Engineer: The target is a DUF2219 domain-containing protein from Rhodobacterales: MSTRSRALARSALALAAVALLSTGAAQAQDRIRLGYGRLFVNDSLAQSEDRWQTGGITASRVWGYGFDGALPGRAGDLLELRTHGRAIAPASLHRLDPDDRLYAGVLSAGLHTHFQRRGAEVALGGDLVFTGPRTGIDQVQTAVHDLMGIRPPSSEILDAQIGNGVHPTLVAEIGSTRALGAAGRLRPFAELRWGDETLARAGLDLTLGGFGADALMVREPVTGQRYEVIGAAEPGFSAVFGADIAQVADSVYLPDDRGPDLHASRSRLRAGLHWQGERRSLYYGITRLGREFEGQGEPQLVGAARVSWEF

The starting minibinder is: SRLKYLIKLGIVINKFFDDLFGVMYKALIDPRPKSLEDKIRLGQEAIQTFADLLKGFADVFAEFRREAAQ

A model of the two together, with the target as the first chain:
Amino acid sequence: MSTRSRALARSALALAAVALLSTGAAQAQDRIRLGYGRLFVNDSLAQSEDRWQTGGITASRVWGYGFDGALPGRAGDLLELRTHGRAIAPASLHRLDPDDRLYAGVLSAGLHTHFQRRGAEVALGGDLVFTGPRTGIDQVQTAVHDLMGIRPPSSEILDAQIGNGVHPTLVAEIGSTRALGAAGRLRPFAELRWGDETLARAGLDLTLGGFGADALMVREPVTGQRYEVIGAAEPGFSAVFGADIAQVADSVYLPDDRGPDLHASRSRLRAGLHWQGERRSLYYGITRLGREFEGQGEPQLVGAARVSWEF
Amino acid sequence: SRLKYLIKLGIVINKFFDDLFGVMYKALIDPRPKSLEDKIRLGQEAIQTFADLLKGFADVFAEFRREAAQ
Repeated sequence: MSTRSRALARSALALAAVALLSTGAAQAQDRIRLGYGRLFVNDSLAQSEDRWQTGGITASRVWGYGFDGALPGRAGDLLELRTHGRAIAPASLHRLDPDDRLYAGVLSAGLHTHFQRRGAEVALGGDLVFTGPRTGIDQVQTAVHDLMGIRPPSSEILDAQIGNGVHPTLVAEIGSTRALGAAGRLRPFAELRWGDETLARAGLDLTLGGFGADALMVREPVTGQRYEVIGAAEPGFSAVFGADIAQVADSVYLPDDRGPDLHASRSRLRAGLHWQGERRSLYYGITRLGREFEGQGEPQLVGAARVSWEF
Repeated sequence: SRLKYLIKLGIVINKFFDDLFGVMYKALIDPRPKSLEDKIRLGQEAIQTFADLLKGFADVFAEFRREAAQ
């Protein structure tokens, strides 16, 4: 099947998913806004580096007919708009290294639904993922580096970046939250992605404390750390852990014809702390990302952070 | 101090997401039919949303450089 035929098939499935979510959501009542959440990630939050999965932000806003701490039973009742932006960079921003990955600017926006059936928690949706110089990500990074007195990426690096593209992407996750004593929750999950990257992932999240209890949670794509979009945590302190492994079939960020080959097995190991006050909350965590491409000499540490303020 | 510039960037980022989610809501969730004129206006809102982000960042960084040069 040609590259164009695969792109058309992905486009059709993404459009079908959006159409199904839209038609399933056609109701006599209007949806109301139920929540918002975001998570910032950057390798400088965990180590003094500026490479590979170097930084990004993911944000979500959710509409539905109400939320009582549990996902609705009907797909389409609760709809999430999800946006994401990030930079992927080689270790040298000044000279091409044929053994290192290419620079990529990434933006995406999409529609997802969250529901449950018999305790199975399902998130399903699609994104349009934009790549290349037209995202403007390289311009933002150049400006930030220049402002901070750091030498910005060279034209050699940016001229070789992953090209302009639009990649319809299907995303699905299933998980099951299980009580772990009075103070904790353990959540096995599996994920499929088909679009800008094609992968299957399985993993586990563990929370000790109130973080994520009776909440709507969304998974940030780089680190796998979940963030609250509808929060219900009682005041207190939580410890948050997770691990997952993915098998990756292809990636537009590690193409067959340029740069190093993708490493087919990816791992993530994460740990973090969440504090919930009455009107404020803080999250900080670190994720160890295993190798993503052949010849990558070491894992990467990426920090994740969120500060929330309620009025 | 540097804190004020972080706050200003945060304000710019919050406005960007609010506007972007507004555009996406109208495009993807709002069930009401859209005329051709409505679709064109929505496209213009999307473009303006990104233009406002870039201008907001540029304004904050220009202010930072002016004060740092003093």

Analyst: Every structure and outcome here is a computer prediction, with no lab measurement behind it.

Engineer: Binder Tyr25, in the first helix, rests against target Trp63. Is Tyr25Phe likely to strengthen binding?

Analyst: No, it is probably neutral, so the starting design stays. Phenylalanine keeps that contact, suggesting the hydroxyl is dispensable, though binder Leu28 loses touch with target Leu111.

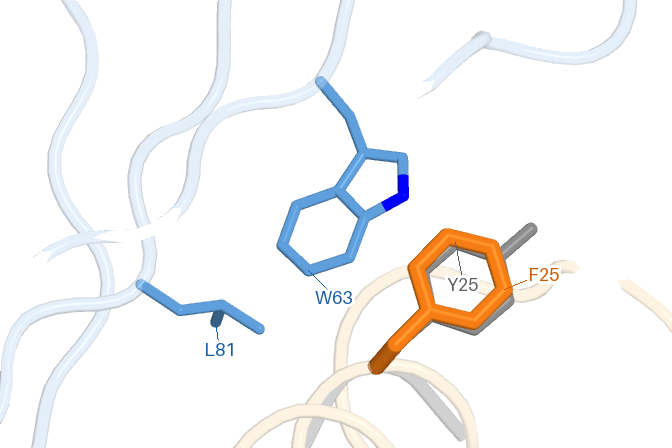
Tyr25Phe beside target Trp63 and Leu81, with the old side chain gray, the new one orange and target residues blue. Throughout, dashed lines are the polar contacts of just the one model drawn; the text goes by what most predictions agree on, which may be fewer bonds.

Engineer: In the same helix, Phe21 lies across target strand residues Tyr36, Ala59, Ser60, Arg61, Leu81 and Thr83. Does Phe21Tyr make the binder stickier?

Analyst: No, it is predicted to be far less sticky. Tyrosine hydrogen-bonds to target Thr83 and the backbone of Ala59 and Ser60, but leaves Tyr36. Those bonds may not repay the cost of stripping water from its hydroxyl.

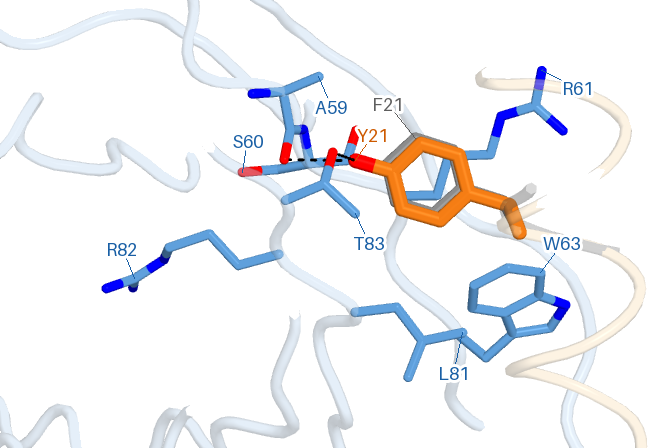
Phe21Tyr with target Ala59, Ser60, Arg61, Leu81 and Thr83.

Engineer: Phe50, in the binder's second helix, only grazes target Leu107. Does Phe50His weaken binding?

Analyst: No, it greatly strengthens predicted binding, and this mutant becomes the best design so far. Histidine hydrogen-bonds to the backbone of target Thr135. Binder Met24 and Leu54 gain contacts with target Gly110 and Gly136 respectively, while binder Phe21 and Ile29 lose target Tyr36 and Leu111. The polar ring probably anchors the second helix through a bond phenylalanine cannot make.

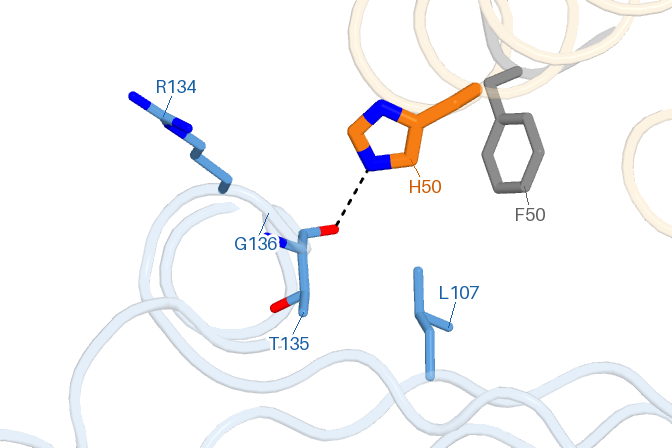
Phe50His with target Leu107, Arg134, Thr135 and Gly136.

Engineer: Binder loop residue Pro31 brushes target Ala25, Ala28 and Asp30. Is Pro31Leu an improvement over the best design so far?

Analyst: No, it is a large step backward in predicted binding. Leucine does settle against target Ser22 and Ala25, so its contacts don't explain the drop. Proline's rigid backbone may be what keeps the loop in shape.

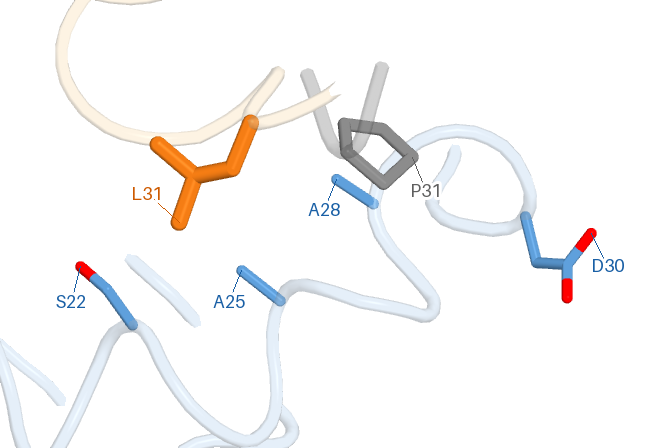
Pro31Leu with target Ser22, Ala25, Ala28 and Asp30.

Engineer: Leu28, in the binder's first helix, nestles against target Leu81 and Leu111. What's Leu28His likely to do to binding?

Analyst: Likely diminish it sharply. The mutant cannot be placed reliably on the target, so its contacts are unknown. A polar ring plausibly fits poorly against these greasy leucines.

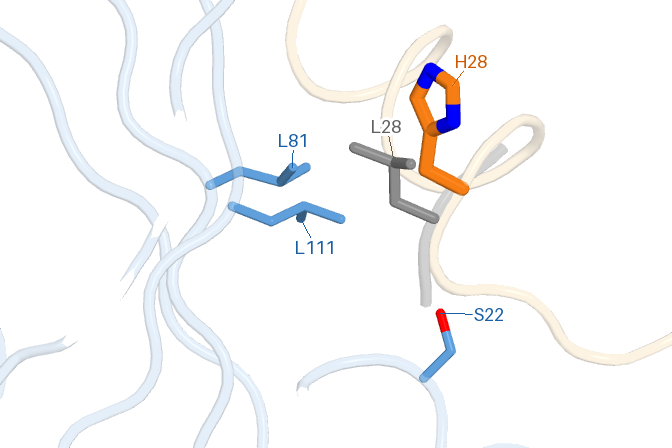
Leu28His with target Ser22, Leu81 and Leu111.

Engineer: Early in that helix, binder Leu6 leans on target Leu147. Is Leu6Lys likely to strengthen binding?

Analyst: No, it probably weakens it. Lysine makes only glancing contact with that leucine, and its charge may be unwelcome in a nonpolar spot.

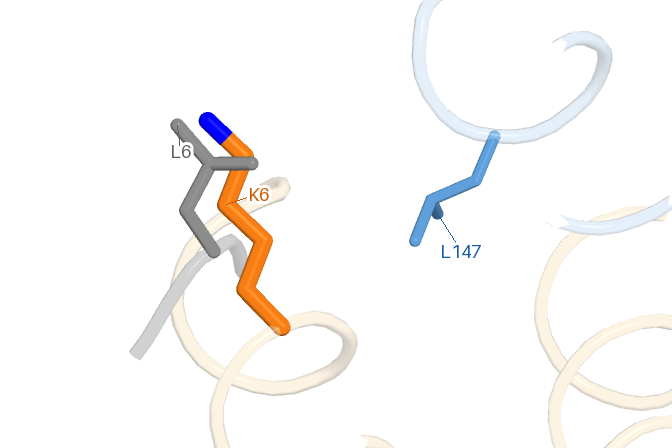
Leu6Lys with target Leu147.

Engineer: With His50 in place, binder Phe21 covers target Ala59, Ser60, Arg61, Leu81 and Thr83. Does Phe21Tyr make this version stickier?

Analyst: No, it is modelled as less sticky. Tyrosine hydrogen-bonds to target Thr83 and the Ala59 backbone, but binder Asn14 loses its hydrogen bond to target Arg38, and binder Phe17 leaves target Ile57 and Ala59. Accommodating the hydroxyl seems to disturb the helix's fit.

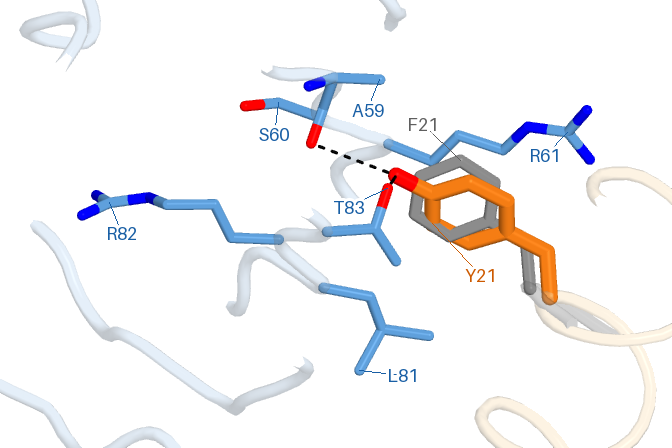
Phe21Tyr with target Ala59, Ser60, Arg61, Leu81, Arg82 and Thr83.

Engineer: Back at binder Leu6, which meets target Leu147, does Leu6Ile weaken binding?

Analyst: No, predicted binding looks unaffected, and Leu6 stays. Isoleucine, like lysine, scarcely reaches the target leucine. That suggests lysine's penalty comes from its charge more than from the looser contact.

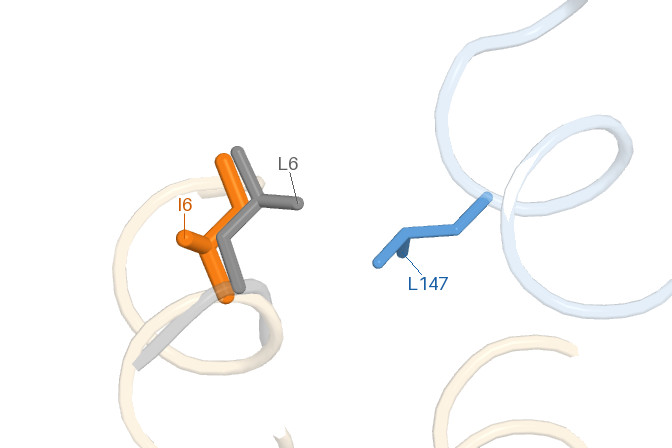
Leu6Ile with target Leu147.

Engineer: Phe61, in the binder's second helix, sits against Asp146 on a target helix. Is Phe61Arg an improvement over the best design so far?

Analyst: Yes, it is a predicted improvement, and the swap is carried forward with His50. Arginine forms a salt bridge with target Asp146 and lies against Ala143. Binder Leu6 also picks up target Met148, and binder Phe57 reaches target Ala143. A positive side chain probably suits the acidic neighbour better than a nonpolar ring does.

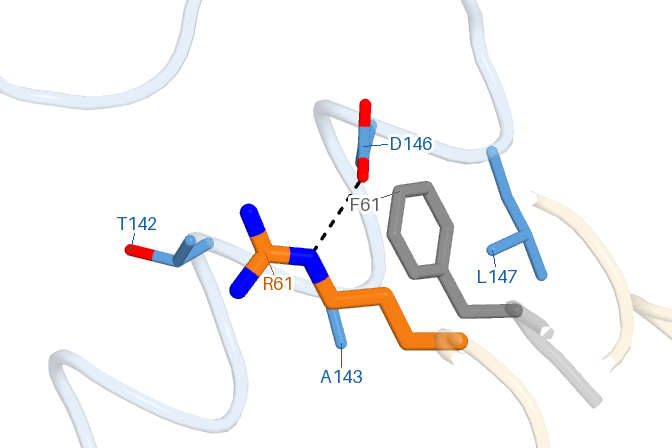
Phe61Arg with target Thr142, Ala143, Asp146 and Leu147.

Engineer: Binder Phe21 still covers the target's Ala59, Ser60, Arg61, Leu81 and Thr83. What's Phe21Leu likely to do to binding?

Analyst: Likely nothing, so Phe21 stays. Leucine gives up target Ala59 and Ser60, gains Tyr36 and keeps the rest. Together with the tyrosine mutants, this suggests that being nonpolar matters more here than being aromatic.

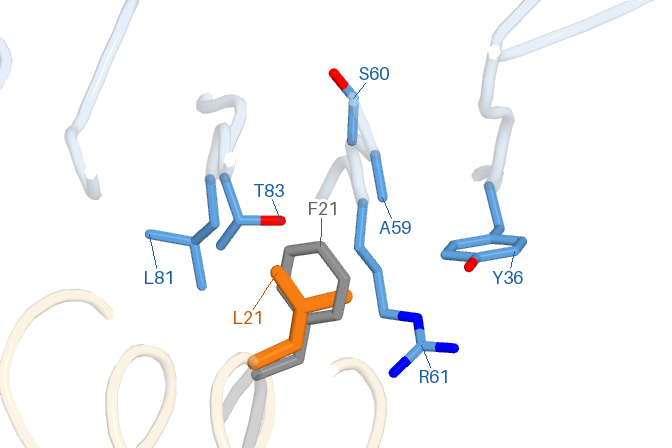
Phe21Leu with target Tyr36, Ala59, Ser60, Arg61, Leu81 and Thr83.

Engineer: Asp18, in the binder's first helix, forms a salt bridge with target Arg61. Does Asp18Asn make the binder stickier?

Analyst: No, it is expected to be about equally sticky, and Asp18 remains. Asparagine hydrogen-bonds to the same arginine, so a neutral polar partner apparently suffices.

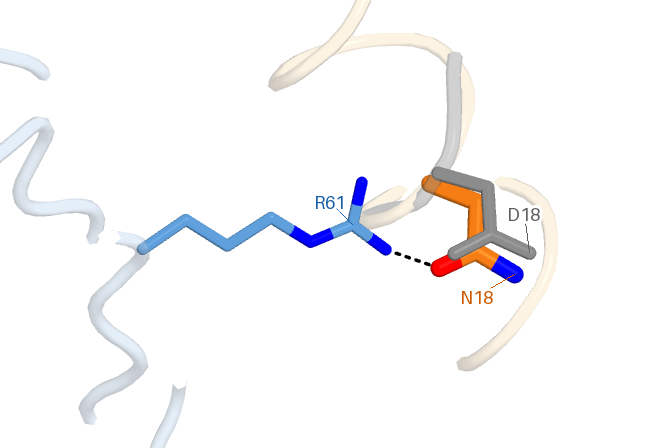
Asp18Asn with target Arg61.

Engineer: Lys39, in the binder's second helix, has no lasting contact with the target. Does Lys39Tyr weaken binding?

Analyst: No, computed binding looks unchanged, and the swap is not kept. Tyrosine finds no stable partner either, probably because the position lies outside the interface.

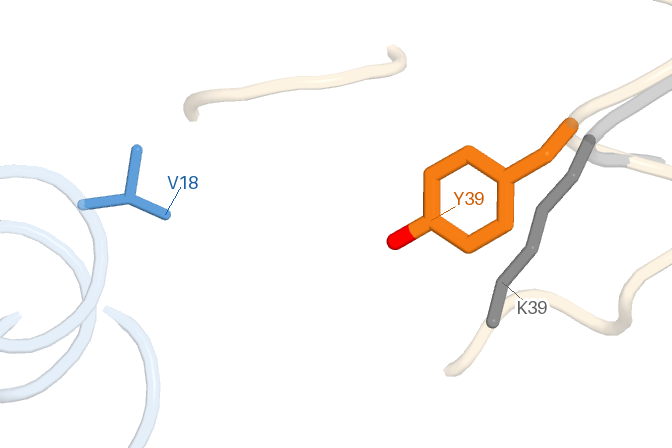
Lys39Tyr with target Val18.

Engineer: Phe17, in the binder's first helix, rests on target Ile57, Ala59 and Thr83. Is Phe17Leu an improvement over the best design so far?

Analyst: No, it is predicted to be on par, so Phe17 stays. Leucine retains only target Ala59, hinting that the ring's wider reach adds little.

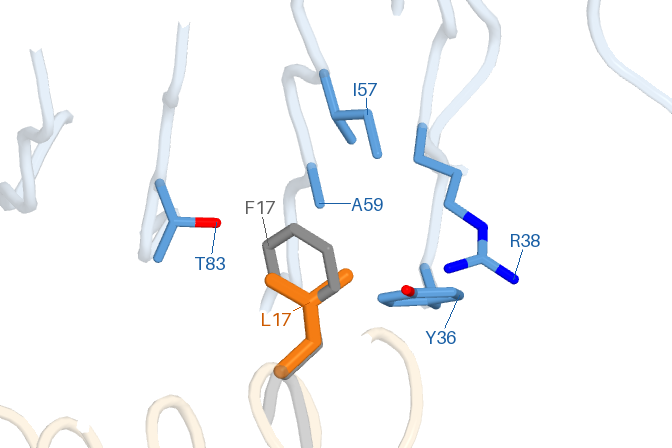
Phe17Leu with target Tyr36, Arg38, Ile57, Ala59 and Thr83.

Engineer: Binder Pro31 now skims target Gly24, Ala25 and Asp30. What's Pro31Met likely to do to binding?

Analyst: Likely diminish it greatly. No trustworthy bound arrangement emerges, so there are no contacts to read. Since leucine also fares badly here, proline may be shaping the turn that positions the helices.

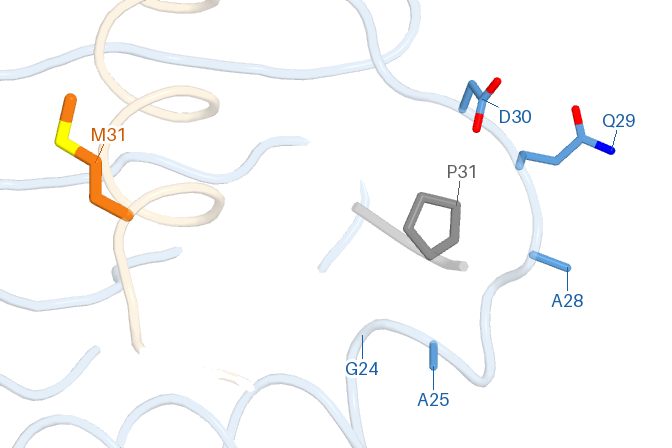
Pro31Met, laid onto the earlier design's pose, with target Gly24, Ala25, Ala28, Gln29 and Asp30.

Engineer: Leu20, in the binder's first helix, touches target Thr83. Is Leu20Ala likely to strengthen binding?

Analyst: No, it is probably neutral, and Leu20 is retained. Alanine makes no persistent contact, while binder Phe21 gains target Arg82. The leucine's contact seems peripheral or easily offset.

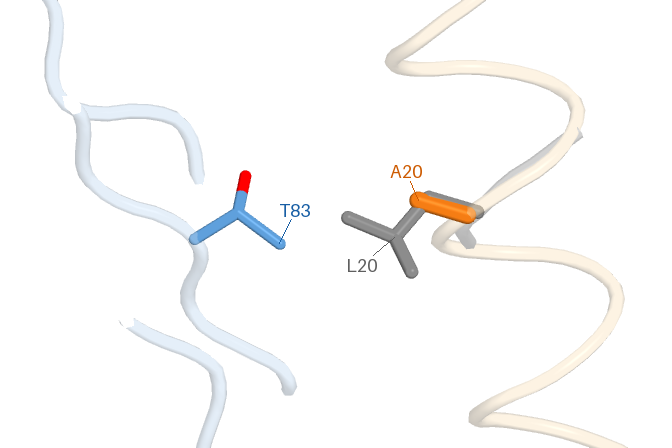
Leu20Ala with target Thr83.

Engineer: Returning to binder Phe17, on target Ile57, Ala59 and Thr83, does Phe17Thr make the binder stickier?

Analyst: No, it is modelled as about equally sticky, so Phe17 again stays. Threonine holds none of those contacts. As with leucine, the inference is that this packing contributes little, however snug it looks.

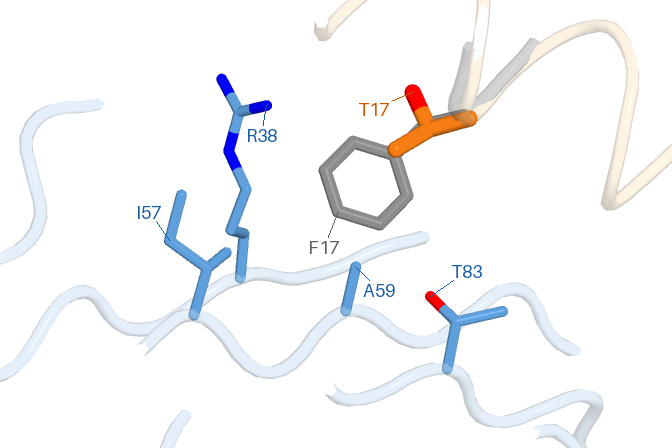
Phe17Thr with target Arg38, Ile57, Ala59 and Thr83.

Engineer: Ile47, in the binder's second helix, has no consistent target partner. Does Ile47Glu weaken binding?

Analyst: No, predicted binding looks unaffected, and Ile47 remains. Glutamate does not engage the target either, so its charge can presumably stay in water.

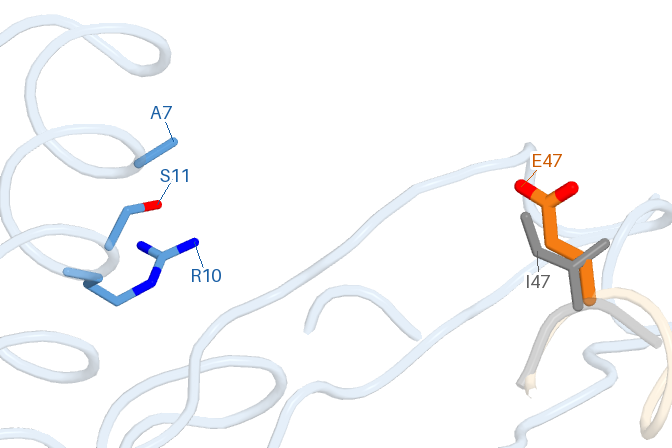
Ile47Glu with target Ala7, Arg10 and Ser11.

Engineer: Which design comes out best overall?

Analyst: The one carrying Phe50His and Phe61Arg, predicted to bind far better than the start and with a confidently modelled interface: SRLKYLIKLGIVINKFFDDLFGVMYKALIDPRPKSLEDKIRLGQEAIQTHADLLKGFADVRAEFRREAAQ

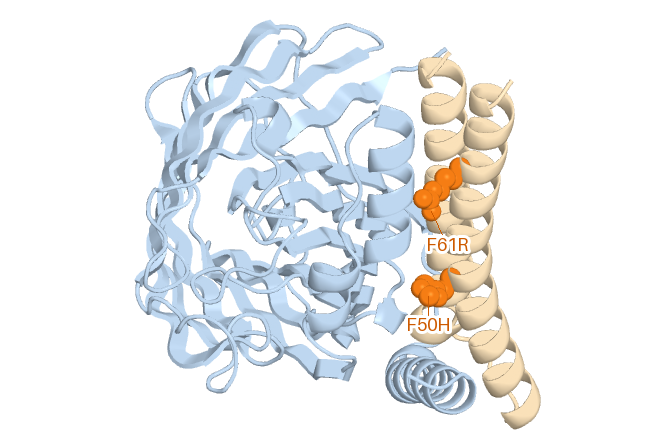
The whole final complex, with the target pale blue, the binder pale orange and the side chains changed by Phe50His and Phe61Arg as orange spheres.

Engineer: What does this target want from a binder?

Analyst: The predictions favor a nonpolar face on the binder's first helix, where Phe21, Met24, Tyr25, Leu28 and Ile29 cover the target's strands around Trp63, Leu81, Thr83 and Leu111. Binder position 21 accepts phenylalanine or leucine, and position 25 tyrosine or phenylalanine. Alongside, binder Asn14 meets target Arg38, and either aspartate or asparagine at binder position 18 serves target Arg61.

On the second helix, they favor matched polar groups: binder His50 for the backbone of target Thr135, and binder Arg61 for target Asp146. Near target Leu147, binder position 6 does better with leucine or isoleucine than with lysine. Binder positions 17, 20, 39 and 47 tolerate the swaps tried, taken one at a time.

The predictions argue against tyrosine at binder position 21, histidine at 28 and replacing Pro31. A new hydrogen bond appears to help where the old side chain offered the target little, but not where it intrudes on good nonpolar packing.